An antibody Fv against ribosomal protein uL29

The starting design is an antibody Fv, a heavy and a light variable domain, modelled against large ribosomal subunit protein uL29 from an unclassified member of Candidatus Peregrinibacteria.

Target sequence: MLSSQEIKQVESKELLREVEKVKQELDQLVLQNSVGQLKETSKIRQNKHYLARLLTESNRRKNQNLNPK

Starting design: VH: EVQLVESGGGLVQPDGSLRLSCAVSGYSDIDKLDWNWIRQTPGKGLEWVASVIFNDITSYNPSVKGRITISRDGSKNTFYLQMNSLRAEDTAVYYCAKANRIDFADVFDVWGQGTLVTVSS VL: DIQLTQSPSSLSASVGDRVTITCRASKSVSYGFFNRLNWYQQKPGRAPKLLIYAASNLQSGVPSRFSGSGSGTDFTLTISSLQPEDFATYYCQQDRNYSYTFGQGTKVEIK

The predicted pose of the binder on its target:
Amino acid sequence: MLSSQEIKQVESKELLREVEKVKQELDQLVLQNSVGQLKETSKIRQNKHYLARLLTESNRRKNQNLNPK
Amino acid sequence: EVQLVESGGGLVQPDGSLRLSCAVSGYSDIDKLDWNWIRQTPGKGLEWVASVIFNDITSYNPSVKGRITISRDGSKNTFYLQMNSLRAEDTAVYYCAKANRIDFADVFDVWGQGTLVTVSS
Amino acid sequence: DIQLTQSPSSLSASVGDRVTITCRASKSVSYGFFNRLNWYQQKPGRAPKLLIYAASNLQSGVPSRFSGSGSGTDFTLTISSLQPEDFATYYCQQDRNYSYTFGQGTKVEIK
């Protein structure tokens, strides 16, 4: 996963790609957990936190484009 | 089990065009996964070319951007590589591959057998 | 772009030998505790096959004689006791900056 500083440096198209890949991994982990096949359940929380950081930066960029200062 | 079969390779003239196909079997919804083209030459080895992922997000190696387009057709369970303005350096074996994210690593876990594209001089 | 340099480019070994292959990245491929470096095996006329993901994790169905280690810029693939089916070319691959790159390969040949 990227650090918060690295997330700020990622181009918008690659940030969107990373968001979609994390969503995909998170969906797989949730499914594995629901059938009792997930060994490390902390991975779900780690992916949720990472996704939240990515979405925060994505929304920041959308707001800058809509409300330039 | 997911299987990938490439087709559409062959001999093509410089500045020509070619469309490669990757038929997917063992999975019924290709719109939800991460699909890639990777090529291999003796000189440059393995080189990632393009990907298409969930929500039709595409990415391209800068070396081919503007000449090459990845796409998919869920109704045919197939994804494609459209190659235009072909050059000698595009001569390679082209693999289609499925990527998967495991523990924050992106891996190519399923590959086709490859199709040869030769751009004559 | 992150360039990957493998060493050696080729080697000759006998069945039963311990083989070590290195991969050096031009920039760190680690994010915190996670290493975004993977290893593949390729036999002539065949597609690459995943061996190791995230530096040290063995892919399902891969024999335990294969192992991976390293962090940051320096990574190692080890075959503890070379078998006849292990004569192949080995590639490292990084996935850090959404631009997948591969090492140039290490050919393992029979002595």

All structures and binding outcomes here come from computation, and none has been measured. Numbering runs sequentially along each chain. Antibody residues are always marked heavy or light, and unmarked residues belong to the target.

The Fv sits across a charged helical stretch of the target. Heavy D34 and heavy D106 form salt bridges with K21, heavy R101 pairs with E18, and light Y100 hydrogen bonds to R17 and K21. Heavy CDR-H2 lies along K13 to E20, heavy F104 reaches N47 and Y50, and light CDR-L1 covers M1 and L2. Each step is compared with the incumbent, the best design so far.

The first step makes two replacements, heavy D34E and heavy F54L, and computed binding goes up. The aspartate paired with K21 alone, whereas the longer glutamate bridges both R17 and K21. The leucine rests against E20 as the phenylalanine did, and heavy L33 and heavy N100 pick up Q24. The extra salt bridge is a plausible cause, though the replacements are not tested separately. Both enter the incumbent.

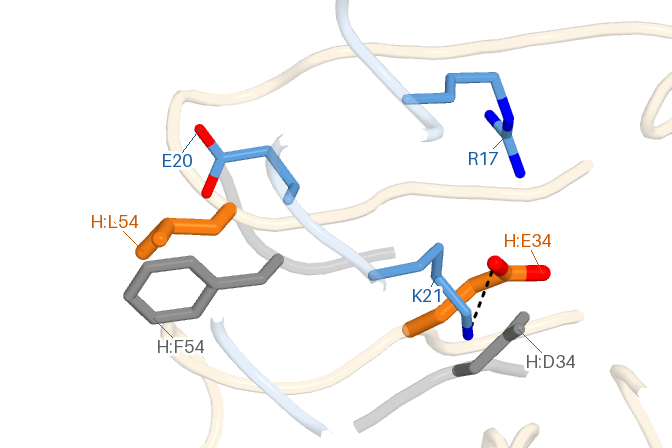
Heavy D34E and heavy F54L near R17, E20 and K21, with old side chains gray, new ones orange and target residues blue. In every panel, a dashed line is a polar contact in that particular model; the text counts only contacts that most of the models share.

With heavy T58K, computed binding goes down. Either residue bonds to K13 through its backbone, so the lysine adds no contact of its own and brings positive charge near a basic patch. Light Y31 gains a hydrogen bond to R53, but the new Q24 contacts disappear, which may account for the decline. The threonine stays.

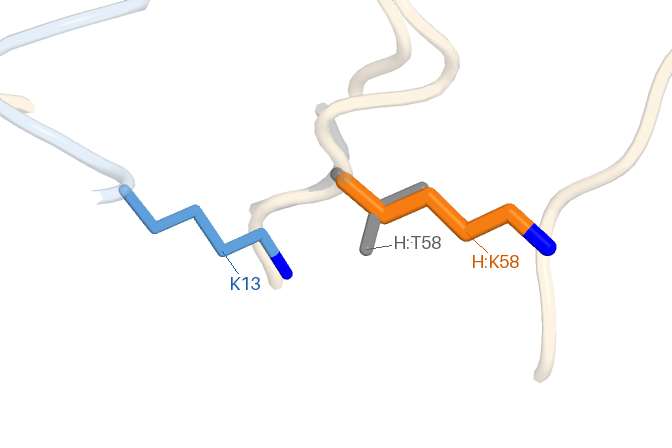
Heavy T58K beside K13, with the old binder laid onto the new pose.

Heavy A99T, heavy A105V and light F34V together send computed binding up. None of the new side chains contributes much directly: heavy T99 only grazes K21, heavy V105 has no lasting contact, and light V34 gives up the phenylalanine's packing on M1. Nearby, however, light G32 forms a backbone hydrogen bond with M1 and light F33 settles against S3, while contacts with Q24 and Q28 are lost. The benefit may come from reshaped loops and cannot be assigned to one replacement. All three are kept.

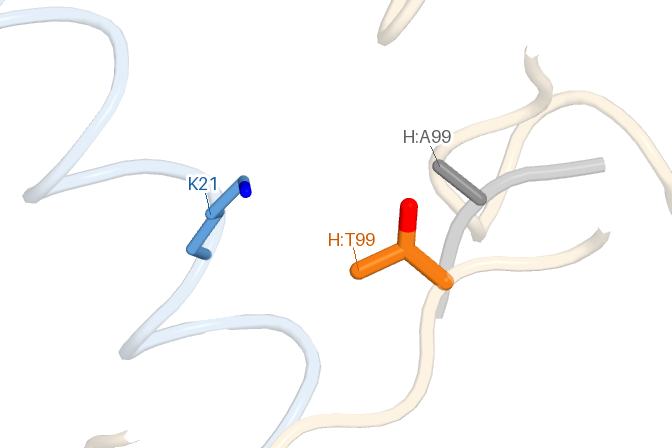
Heavy A99T beside K21.

The next step pairs heavy D103S with light G32Q. Computed binding goes up, and the pose shifts. Heavy S103 exchanges the aspartate's salt bridge with K43 for a hydrogen bond, and its backbone bonds to E25. A neutral side chain may suit a position that lies between opposite charges. Light Q32 loses the glycine's backbone bonds to M1 and E6 and merely brushes M1, while heavy L33 regains Q24 and heavy S59 reaches E14. The pair is carried forward, with the credit undivided.

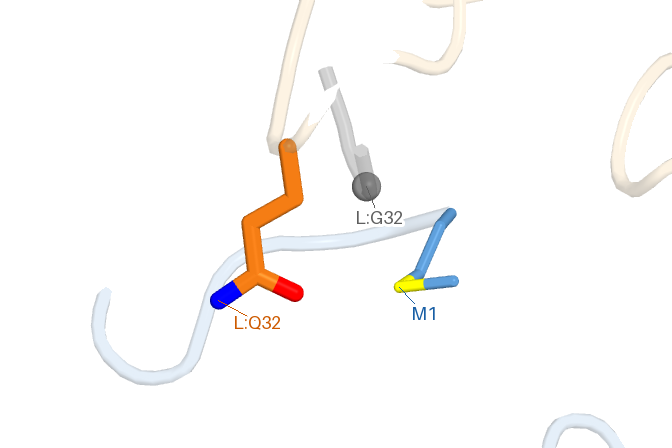
Light G32Q beside M1, with the old binder laid onto the new pose.

Heavy D106E takes computed binding sharply down. The aspartate both packs against K21 and pairs with its charge, but with glutamate no reliable pose emerges. Since the charge is unchanged, the likely problem is that a close fit has no room for another methylene group. The aspartate remains.

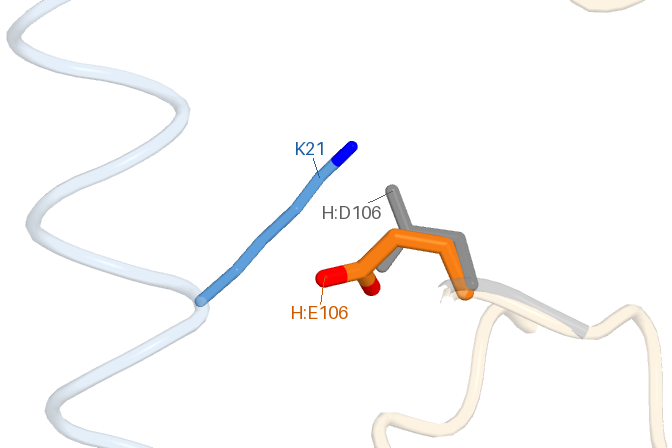
Heavy D106E near K21, with the variant laid onto the earlier design's pose.

When heavy N100V is combined with heavy R101Y, computed binding goes down steeply, and the complex cannot be placed with confidence. The asparagine only skimmed Q24, but the arginine paired with E18 and lay along K21 and E25. Tyrosine cannot supply that charge, making it the likelier culprit, although the valine may contribute. Neither is kept.

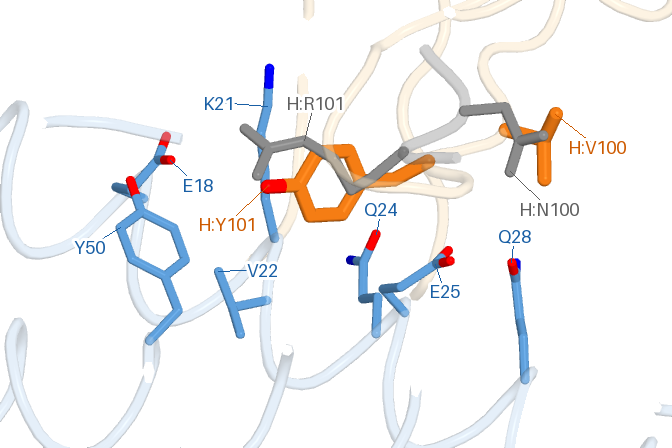
Heavy N100V and heavy R101Y among E18, K21, Q24 and E25.

Under light Q32T, computed binding again goes far down, with no dependable pose. The glutamine hardly touched M1, so contacts do not explain the result. Threonine branches at its beta carbon and might disturb a loop shape open to both glycine and glutamine. The incumbent stands.

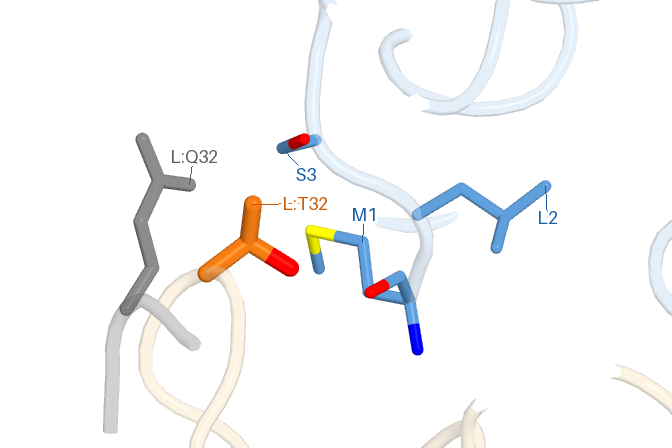
Light Q32T near M1, L2 and S3, with the variant laid onto the earlier design's pose.

Heavy S59N leaves computed binding about level. The serine hydrogen bonds to E14 and R17, and the asparagine keeps only E14. New packing of light Y31 on E6 and light Q32 on S3 may offset the loss. With nothing gained overall, the serine stays.

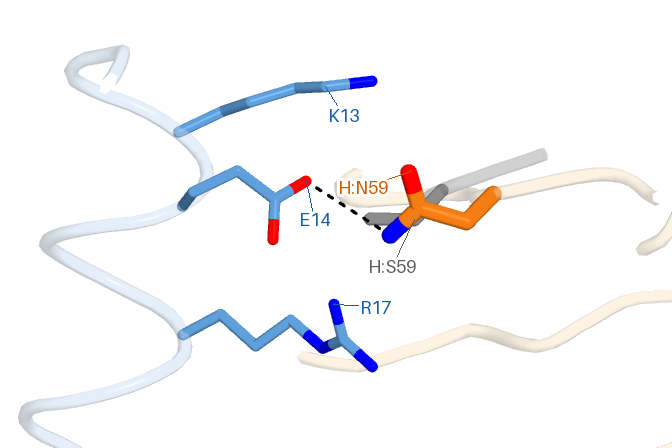
Heavy S59N beside K13, E14 and R17.

After heavy F104Q, computed binding goes down. The phenylalanine packs against M1, Q46, N47 and Y50, reaching from the target's amino terminus to its later helix. Glutamine retains M1 and the backbone bond to E25 but loses the rest, and heavy S103 lets go of K43. A broad ring seems to fill this space better than a flexible amide, and the phenylalanine is retained.

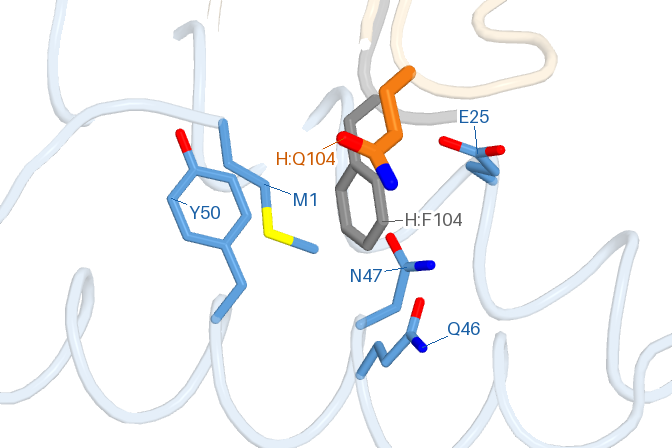
Heavy F104Q among M1, E25, Q46, N47 and Y50.

Heavy D106A and light R96L, made together, drive computed binding far down and leave the pose uncertain. The old residues formed salt bridges with K21 and E6 respectively, which nonpolar side chains cannot do. The sensitivity already seen at heavy D106 suggests that its loss matters, but the share due to light R96L is unknown. Both are discarded.

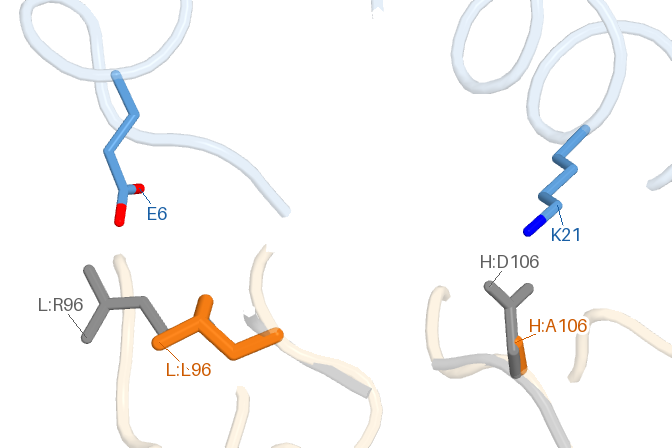
Heavy D106A and light R96L near K21 and E6, with the variant laid onto the earlier design's pose.

For light Y100R, computed binding goes down by a wide margin. The tyrosine hydrogen bonds to R17 and K21, whereas arginine loses those bonds and sets a positive charge beside R17. Heavy S59 also releases R17, and heavy T58 releases K13. Repulsion probably unsettles this part of the interface, and the tyrosine stays.

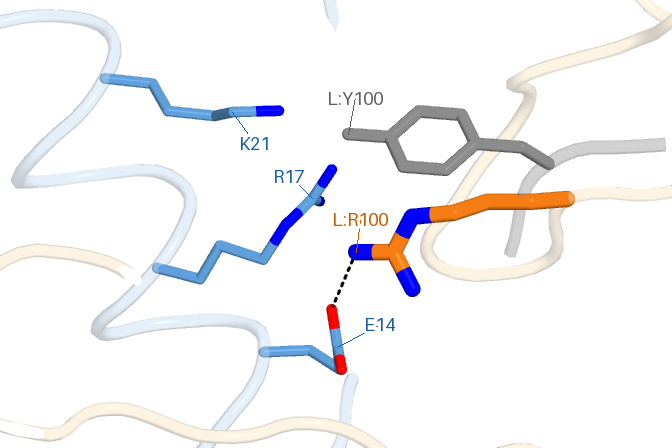
Light Y100R beside E14, R17 and K21.

With light Y31E, computed binding goes up. The tyrosine packed along M1, L2 and S3, while the glutamate makes a hydrogen bond to the backbone of M1. Light F33 now packs on M1, though heavy F104 loses Y50. A directed polar bond appears to be worth more here than the ring's packing, and the glutamate joins the incumbent.

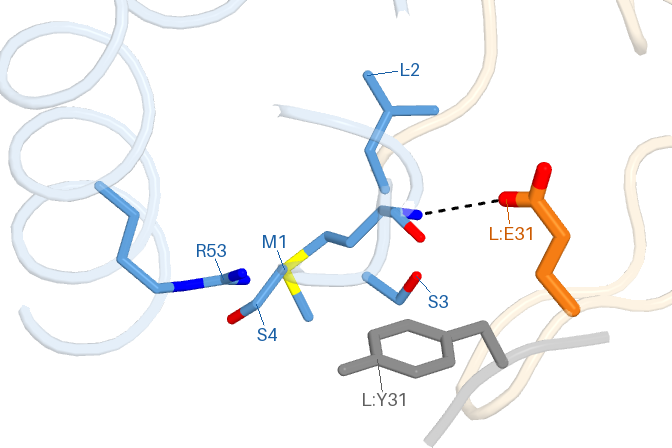
Light Y31E near M1, L2, S3 and R53.

Combining heavy L54H with heavy R101Y sends computed binding sharply down, and no trustworthy pose is found. The leucine packed on E20, and the arginine held E18, K21, E25 and, through its backbone, Q24. Heavy R101Y has now fared badly with two different partners, which points toward the arginine without clearing the histidine. The incumbent is unchanged.

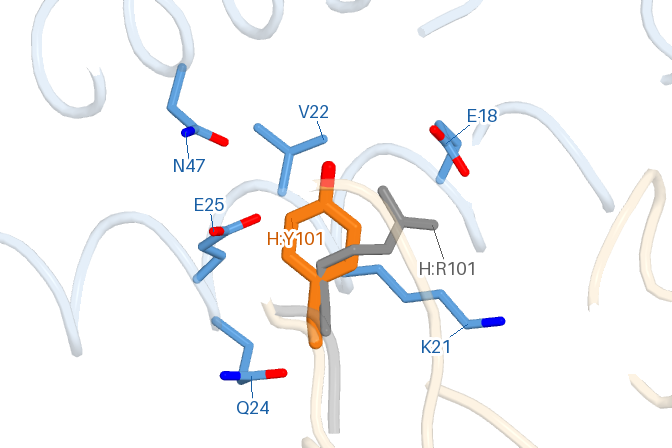
Heavy R101Y near E18, K21, Q24 and E25, with the variant laid onto the earlier design's pose.

Heavy E34D and light E31Y restore two starting residues, and computed binding goes a long way down, with the placement unresolved. Heavy E34 bridged R17 and K21, and light E31 bonded to M1. An earlier incumbent held its pose with light Y31, so the shorter reach of heavy D34 may be the larger problem. Both glutamates stay.

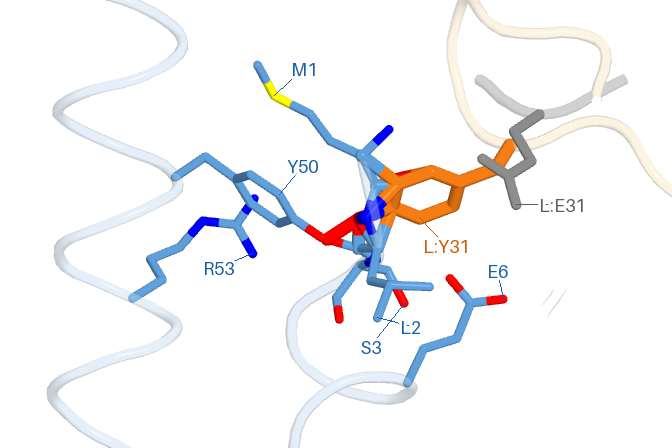
Light E31Y near M1, L2, S3 and E6.

Heavy E34D with heavy L54F reverses the first step. Computed binding goes far down, again without a reliable pose. The glutamate spanning R17 and K21 is shortened, and the leucine against E20 becomes bulkier. The starting design accommodated both restored residues, so the later replacements seem to depend on the new arrangement. The reversal is not kept.

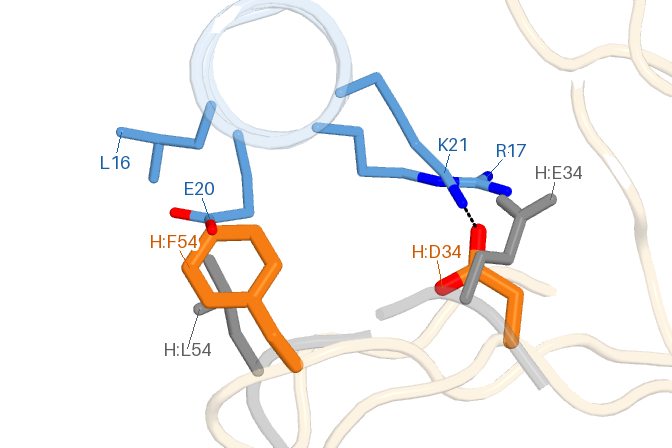
Heavy E34D and heavy L54F beside L16, R17, E20 and K21.

The best design overall is the incumbent established by light Y31E. It carries heavy D34E, F54L, A99T, D103S and A105V, with light Y31E, G32Q and F34V. Its computed binding is far above that of the start, and its interface is predicted with confidence.

Final design: VH: EVQLVESGGGLVQPDGSLRLSCAVSGYSDIDKLEWNWIRQTPGKGLEWVASVILNDITSYNPSVKGRITISRDGSKNTFYLQMNSLRAEDTAVYYCAKTNRISFVDVFDVWGQGTLVTVSS VL: DIQLTQSPSSLSASVGDRVTITCRASKSVSEQFVNRLNWYQQKPGRAPKLLIYAASNLQSGVPSRFSGSGSGTDFTLTISSLQPEDFATYYCQQDRNYSYTFGQGTKVEIK

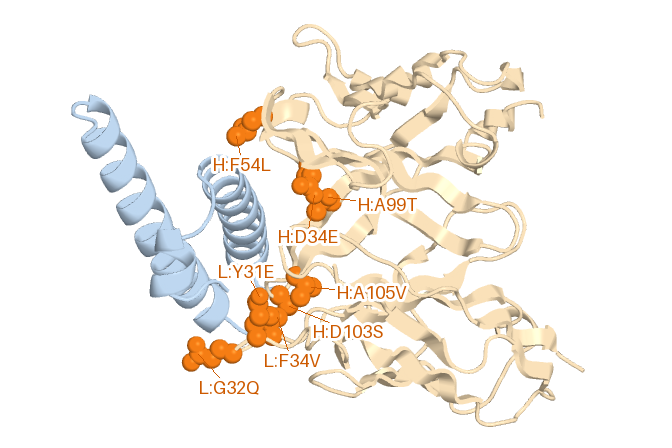
The final complex, with the target pale blue, the binder pale orange and side chains that differ from the start as orange spheres.

The predictions favor a binder that surrounds R17 and K21 with acidic and hydrogen-bonding side chains of the right length: glutamate at heavy 34, aspartate at heavy 106 and tyrosine at light 100. Beside them, they favor arginine at heavy 101 for E18 and an aromatic ring at heavy 104 against M1, Q46 and N47. At the edges, glutamate at light 31 suits the backbone of M1, serine at heavy 103 fits between E25 and K43, and heavy 59 accepts serine or asparagine. The changes to avoid are added positive charge near K13 or R17, loss of the central salt bridges, and threonine at light 32. Even exchanging aspartate and glutamate can be costly in these models, since reach appears to matter along with charge.